A lysine sits in a loop just beyond the end of a helix in the bacterial large ribosomal subunit protein uL23, its long, charged side chain flanked by greasy neighbors. This protein is our target, and the binder is an antibody Fv. Structures and binding outcomes alike come from computation, and none has been tested at the bench.

Target: MNRPVSEVLVAPVLSEKSVTMKDTQNRYTFKVCSAANKVDIKKAVETLFKVKVDKVRTMNFMGKMHKVGRYEGRRSDWKKAVVTVKAGQKIDLTDLPK

Starting binder: VH: QVQLQQSRAELARPGASVKMSCKASGYFFPYPIDQWVKQRPGQALEWIGYIIQVFGYVKNNQKFKDKATLTADKSSSTAYMQLSSLTSDDSAVYYCARFESTDVYWGQGTTLTVSS VL: DIVLTQSPAILSVTPGDSVSLSCRASQSVGTNLHWYQQRSHESPRLLITYANDLMSGIPSRFSGNGSGTDFTLNINSVETEDFGMYFCQQDNPRSSTFGGGTKLEIK

Binder residues are marked HC (heavy chain) or LC (light chain), and unmarked residues belong to the target. Numbering runs sequentially along each chain rather than following an antibody scheme. The starting binder, which has no reliable modeled position on the target, is the first running best.

If HC tyrosine 27 to tryptophan, HC phenylalanine 29 to tryptophan and LC aspartate 53 to tryptophan are applied, binding is predicted to go down. These enlarge CDR-H1 and remove a charge from CDR-L2, but neither version docks convincingly, so contacts cannot explain the loss.

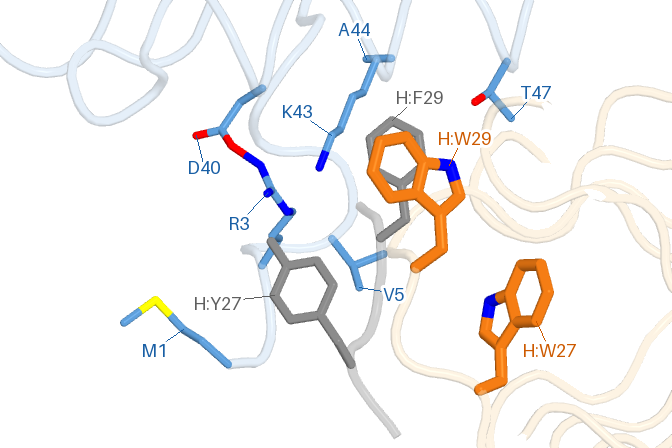
HC tyrosine 27 and phenylalanine 29 to tryptophan near Val5, Asp40 and Lys43, with old side chains gray, new ones orange and target residues blue. Only one of the repeated predictions is pictured each time, with dashes for its possible hydrogen bonds; some don't hold up in repeat predictions, and the text doesn't count them.

Following LC asparagine 92 to serine, the modeled complex is more stable. The binder now settles into a pose, with this CDR-L3 serine grazing Lys50. So faint a contact hardly explains the gain, though a smaller side chain may help the loop fit. This design becomes the running best.

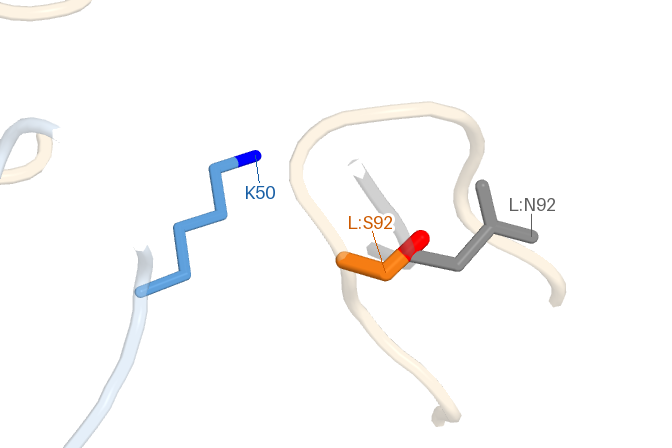
LC asparagine 92 to serine, beside Lys50.

The predicted outcome for HC phenylalanine 28 to proline, HC threonine 102 to alanine and LC asparagine 32 to tyrosine, against the running best, is a large loss. HC Thr102 previously rests on Glu46, while HC Phe28 brushes Asn2 and LC Asn32 brushes Lys50 and Gln89. Now no dependable pose remains, and any of the three could be responsible.

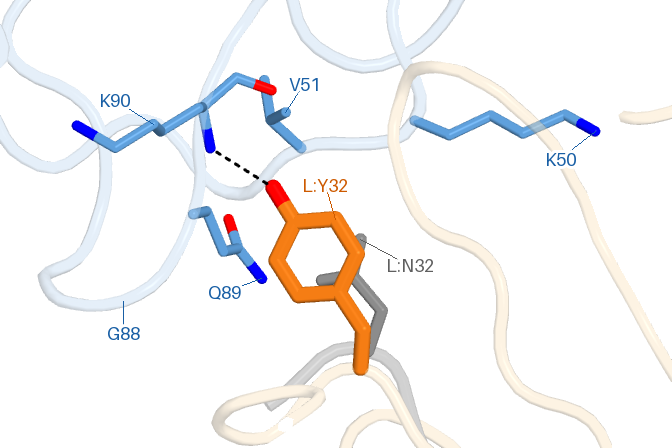
LC asparagine 32 to tyrosine, near Lys50 and Gln89.

If HC phenylalanine 28 to alanine is applied alone, binding is expected to fall. The light touch on Asn2 disappears, as does the packing of HC Thr102 on Glu46. The ring may matter more for supporting the binder's loops than for touching the target.

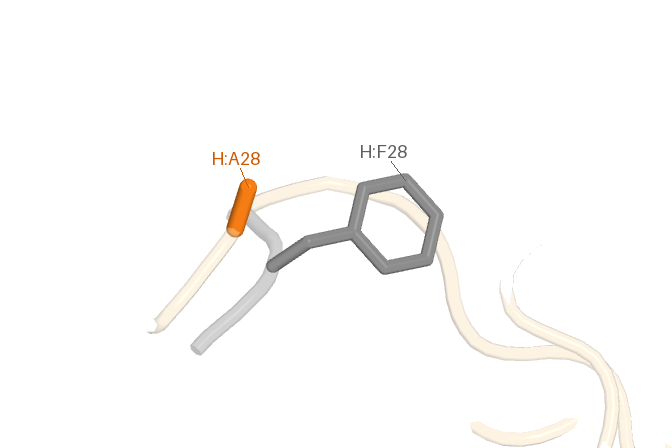
HC phenylalanine 28 to alanine, with no target residue close enough to draw.

Following HC tyrosine 31 to leucine, HC tyrosine 57 to asparagine and LC asparagine 52 to aspartate, the computed complex is more stable. In CDR-H1, the tyrosine's packing on Pro4, Val5, Ala44 and Thr47 gives way to leucine against Val5 and Leu48, a natural hydrophobic match. In CDR-L2, LC Asp52 turns a marginal contact with Lys86 into a salt bridge. HC Asn57 just reaches Pro97, where the tyrosine has no lasting contact. The credit cannot be divided, and all three carry forward.

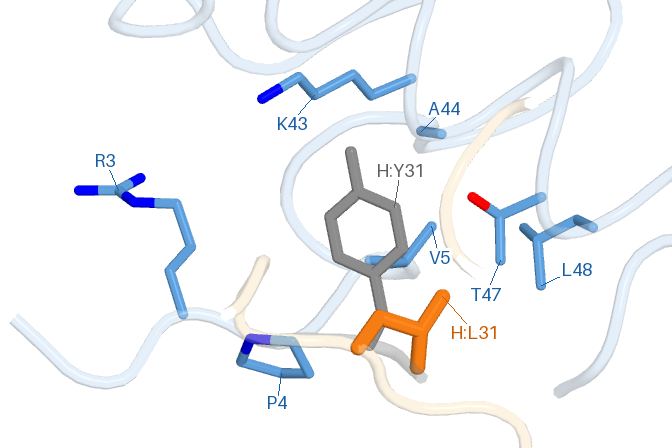
HC tyrosine 31 to leucine, among Val5, Ala44, Thr47 and Leu48.

For HC phenylalanine 29 to threonine, HC leucine 31 to isoleucine and HC phenylalanine 99 to glycine, the predicted outcome is a heavy loss. HC position 29 lets go of Lys43, and HC Ile31 meets Ala44 instead of Val5 and Leu48. In CDR-H3, glycine gives up the ring's packing on Lys50 and only skims Thr47. Together they probably remove too much hydrophobic contact.

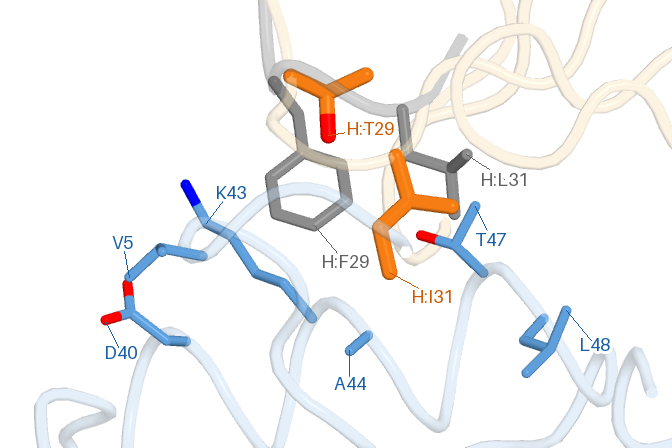
HC leucine 31 to isoleucine and HC phenylalanine 29 to threonine, near Val5, Lys43, Ala44 and Leu48.

If HC isoleucine 33 to histidine, LC asparagine 32 to valine and LC tyrosine 50 to leucine are applied, predicted binding drops sharply. Beforehand, HC Ile33 lies against Thr47, LC Asn32 grazes Lys50 and Gln89, and LC Tyr50 covers Lys50, Val51, Lys52 and Gln89 while hydrogen bonding to the target's backbone. Afterward the binder has no trustworthy pose, so the cause cannot be located.

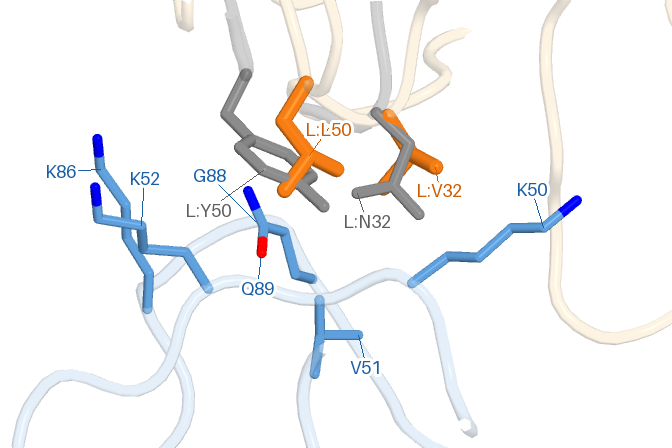
LC tyrosine 50 to leucine and LC asparagine 32 to valine, near Lys50, Val51, Lys52 and Gln89.

Following HC proline 32 to tyrosine, LC glycine 30 to leucine and LC threonine 31 to isoleucine, the modeled complex is more stable. In CDR-L1, LC Leu30 packs against Gln89 and Lys90, where glycine only grazes Gly88. LC Ile31 trades hydrogen bonds with Ala87, Gly88 and Gln89 for packing on Lys86 and Gln89. Lysine and glutamine have carbon stems, and covering them may repay those bonds and the one LC Tyr50 loses to Lys86. HC Tyr32 makes a faint new contact with Thr47, while its CDR-H1 neighbors gain packing on Val5, Asp40 and Ala44. All three join the running best.

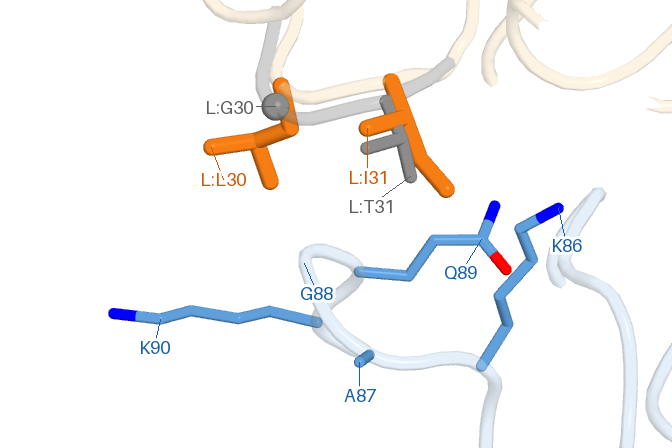
LC threonine 31 to isoleucine and LC glycine 30 to leucine, along the loop from Lys86 to Lys90.

The computed outcome for HC phenylalanine 29 to tyrosine, HC phenylalanine 99 to leucine and HC serine 101 to tyrosine is a large loss. HC Tyr29 adds a hydrogen bond to Asp40, and LC Asn32 gains one to the Lys50 backbone, but HC Leu99 loosens from Thr47 and Lys50. HC Tyr101 merely leans on Glu46, where serine hydrogen bonds to Glu46 and, through its backbone, to Thr47. HC Glu100 also loses its salt bridge with Lys43, and HC Thr102 leaves Glu46. A bulky ring may push CDR-H3 off this helix.

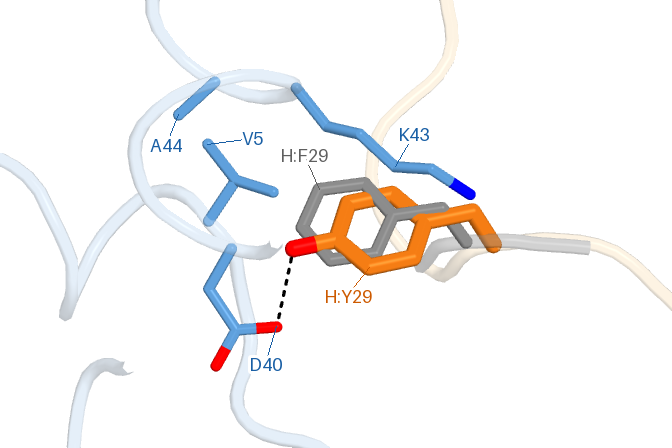
HC phenylalanine 29 to tyrosine, near Val5, Asp40 and Lys43.

If HC phenylalanine 99 to glutamine is applied, binding is expected to stay about flat. A hydrogen bond to Lys50 replaces packing on Thr47 and Lys50, apparently an even trade. The running best keeps phenylalanine.

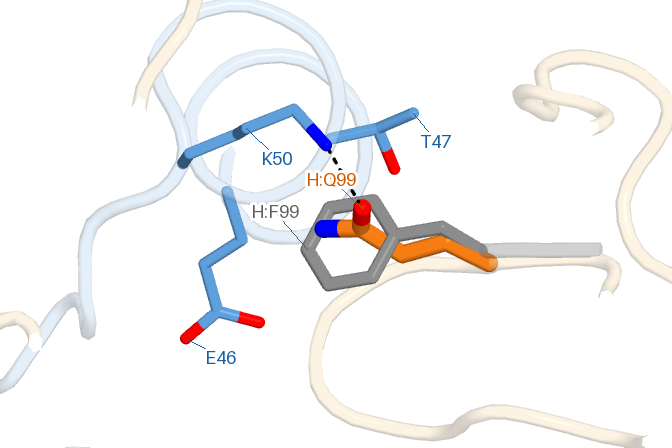
HC phenylalanine 99 to glutamine, beside Thr47 and Lys50.

Following HC phenylalanine 99 to leucine alone, the modeled complex is about equally stable. Leucine scarcely reaches Thr47 and Lys50, and the salt bridge from HC Glu100 to Lys43 lapses, so neither that bridge nor the ring seems essential. The earlier loss involving this leucine therefore probably depends on one or both tyrosines. The running best stands.

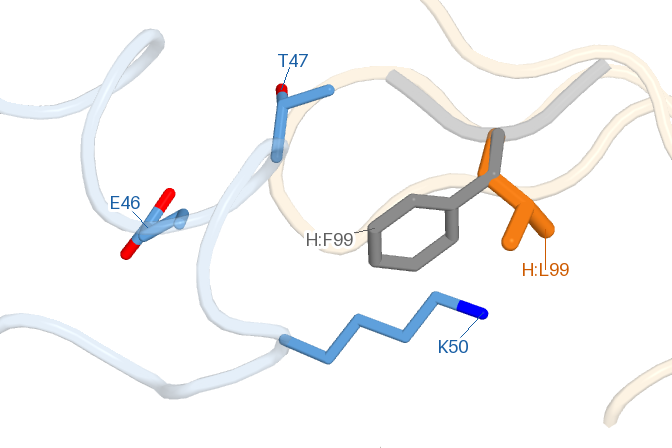
HC phenylalanine 99 to leucine, beside Thr47 and Lys50.

The predicted outcome for HC leucine 31 to glycine, HC glutamate 100 to tyrosine and LC proline 93 to aspartate is a steep loss. Glycine largely vacates the patch formed by Val5, Ala44, Thr47 and Leu48, and HC Phe29 loses its packing too. HC Tyr100 rests against Lys43 without a salt bridge. LC Asp93 abandons the proline's contacts with Phe49 and Asp95, perhaps repelled by the latter.

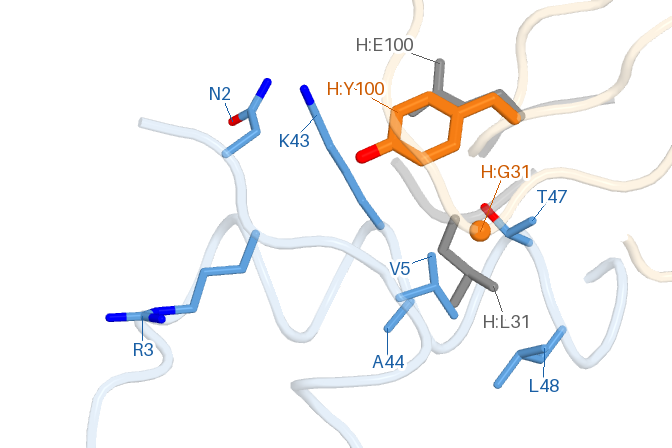
HC leucine 31 to glycine and HC glutamate 100 to tyrosine, near Val5, Lys43, Thr47 and Leu48.

If HC isoleucine 33 to methionine, LC isoleucine 31 to leucine and LC tyrosine 50 to glycine are applied, predicted binding stays roughly level. LC Gly50 sheds the ring's broad contact, making only a backbone hydrogen bond to Lys86. However, HC Met33 extends beyond Thr47 to Leu48 and Lys50, and LC Leu31 adds Gly88. These gains may offset the missing ring and several contacts lost elsewhere. None of the changes is kept.

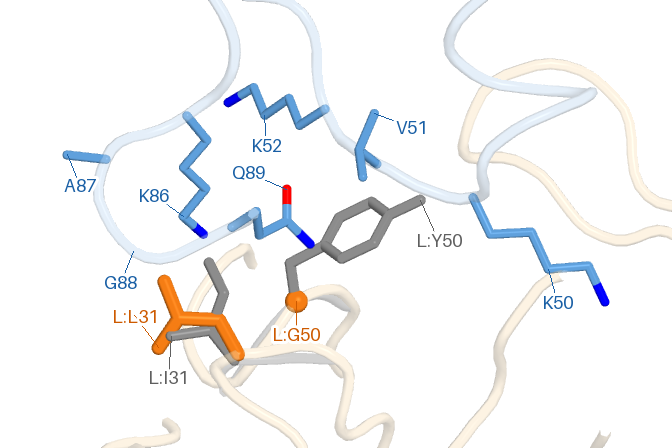
LC tyrosine 50 to glycine and LC isoleucine 31 to leucine, near Lys50, Lys52, Lys86 and Gln89.

Following HC phenylalanine 55 to tyrosine, HC phenylalanine 99 to proline and LC isoleucine 31 to valine, the computed complex is far less stable. In CDR-H2, HC Tyr55 gains Val5 and a hydrogen bond to the Ser6 backbone but leaves Leu48, as does HC Ile52. CDR-H1 contacts shift, while LC Val31 keeps the isoleucine's partners. HC Pro99 only skims Thr47 and Lys50, but so does the tolerated leucine, so backbone strain or the uncovering of Leu48 is a likelier cause.

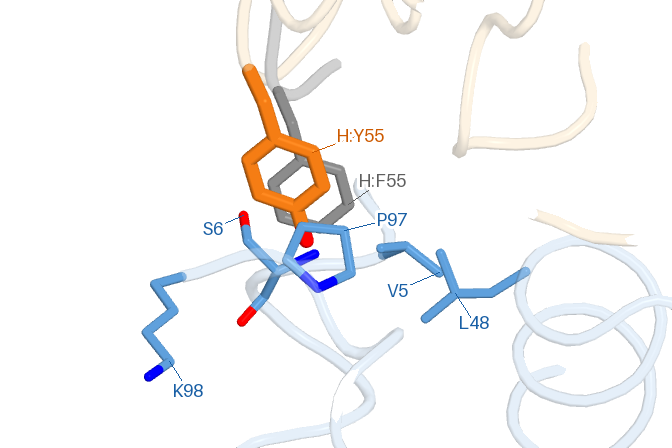
HC phenylalanine 55 to tyrosine, near Ser6, Leu48 and Pro97.

For HC valine 54 to tyrosine, HC serine 101 to leucine and LC asparagine 32 to leucine, the predicted outcome is a large loss. The original residues pack on Val5 and Ser6, hydrogen bond to Glu46 and Thr47, and hydrogen bond to Gln89, respectively. With the replacements, no credible pose survives. Crowding and lost polar partners are both plausible reasons.

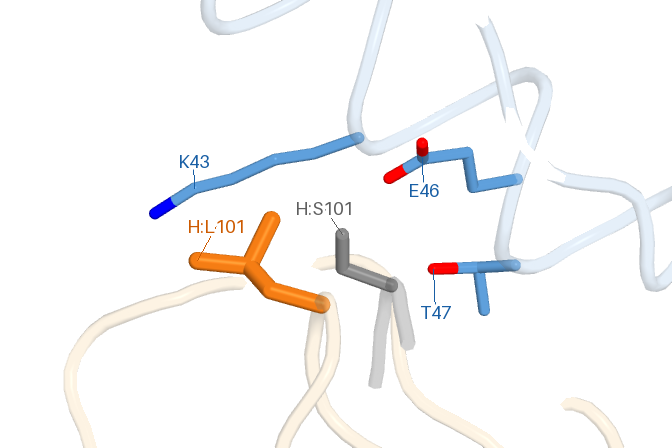
HC serine 101 to leucine, overlaid on the earlier design's pose beside Lys43, Glu46 and Thr47.

If LC asparagine 32 to serine, LC aspartate 91 to serine and LC arginine 94 to aspartate are applied, binding is predicted to go down. LC Ser32 loses the hydrogen bond to Gln89, and LC Ser91 the salt bridge with Lys50. LC Arg94 pairs with Asp92 and Asp95 and hydrogen bonds to Thr94, whereas aspartate holds none of them, probably because like charges repel. Some heavy-chain packing also slips.

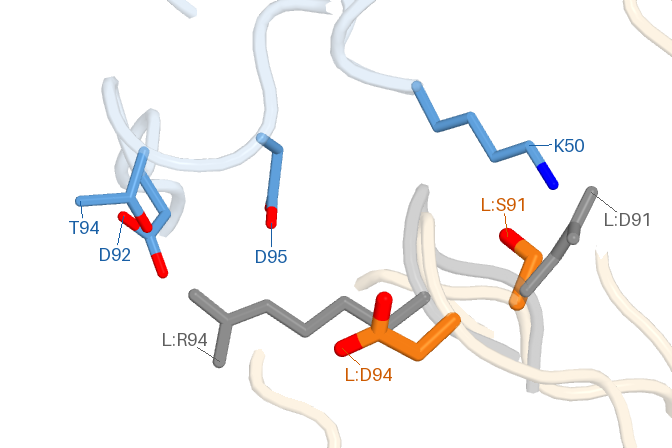
LC arginine 94 to aspartate and LC aspartate 91 to serine, near Lys50, Asp92, Thr94 and Asp95.

The best design overall carries HC Leu31, Tyr32 and Asn57 with LC Leu30, Ile31, Asp52 and Ser92. It is predicted to bind far better than the start, although its modeled interface is only moderately certain.

Best design: VH: QVQLQQSRAELARPGASVKMSCKASGYFFPLYIDQWVKQRPGQALEWIGYIIQVFGNVKNNQKFKDKATLTADKSSSTAYMQLSSLTSDDSAVYYCARFESTDVYWGQGTTLTVSS VL: DIVLTQSPAILSVTPGDSVSLSCRASQSVLINLHWYQQRSHESPRLLITYADDLMSGIPSRFSGNGSGTDFTLNINSVETEDFGMYFCQQDSPRSSTFGGGTKLEIK

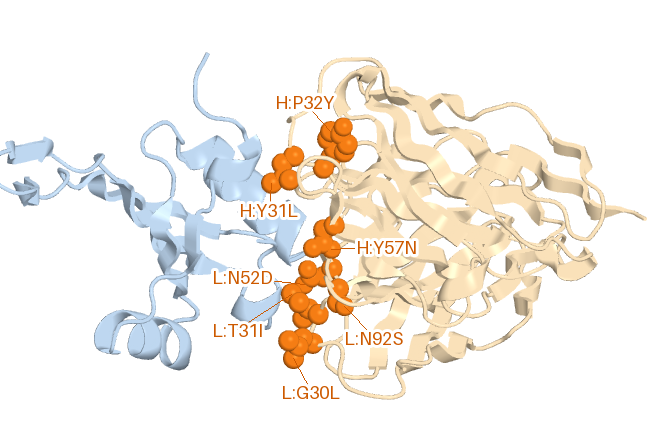
The whole final complex, with the target pale blue, the binder pale orange and side chains that differ from the start as orange spheres.

For this target, the predictions favor hydrophobic cover over Val5, Ala44, Thr47 and Leu48, supplied by HC Phe29, Leu31, Ile33, Ile52, Val54 and Phe55, with HC Phe28 apparently in support. They favor aliphatic residues at LC 30 and 31 against the stems of Lys86, Gln89 and Lys90, and small polar residues at HC 101 and LC 32 to meet Glu46, Thr47 and Gln89, with serine at LC 92. Charges are best matched, with aspartates at LC 52, 53 and 91 facing Lys86, Lys52 and Lys50, and LC Arg94 facing Asp92 and Asp95. HC 99 accepts phenylalanine, leucine or glutamine, and LC Tyr50 can go in at least one combination. The predictions count against shrinking the CDR-H1 hydrophobes, adding bulk at HC 101 or LC 32, putting glycine or proline at HC 99, and placing acids at LC 93 or 94, though most of these warnings rest on changes made in groups.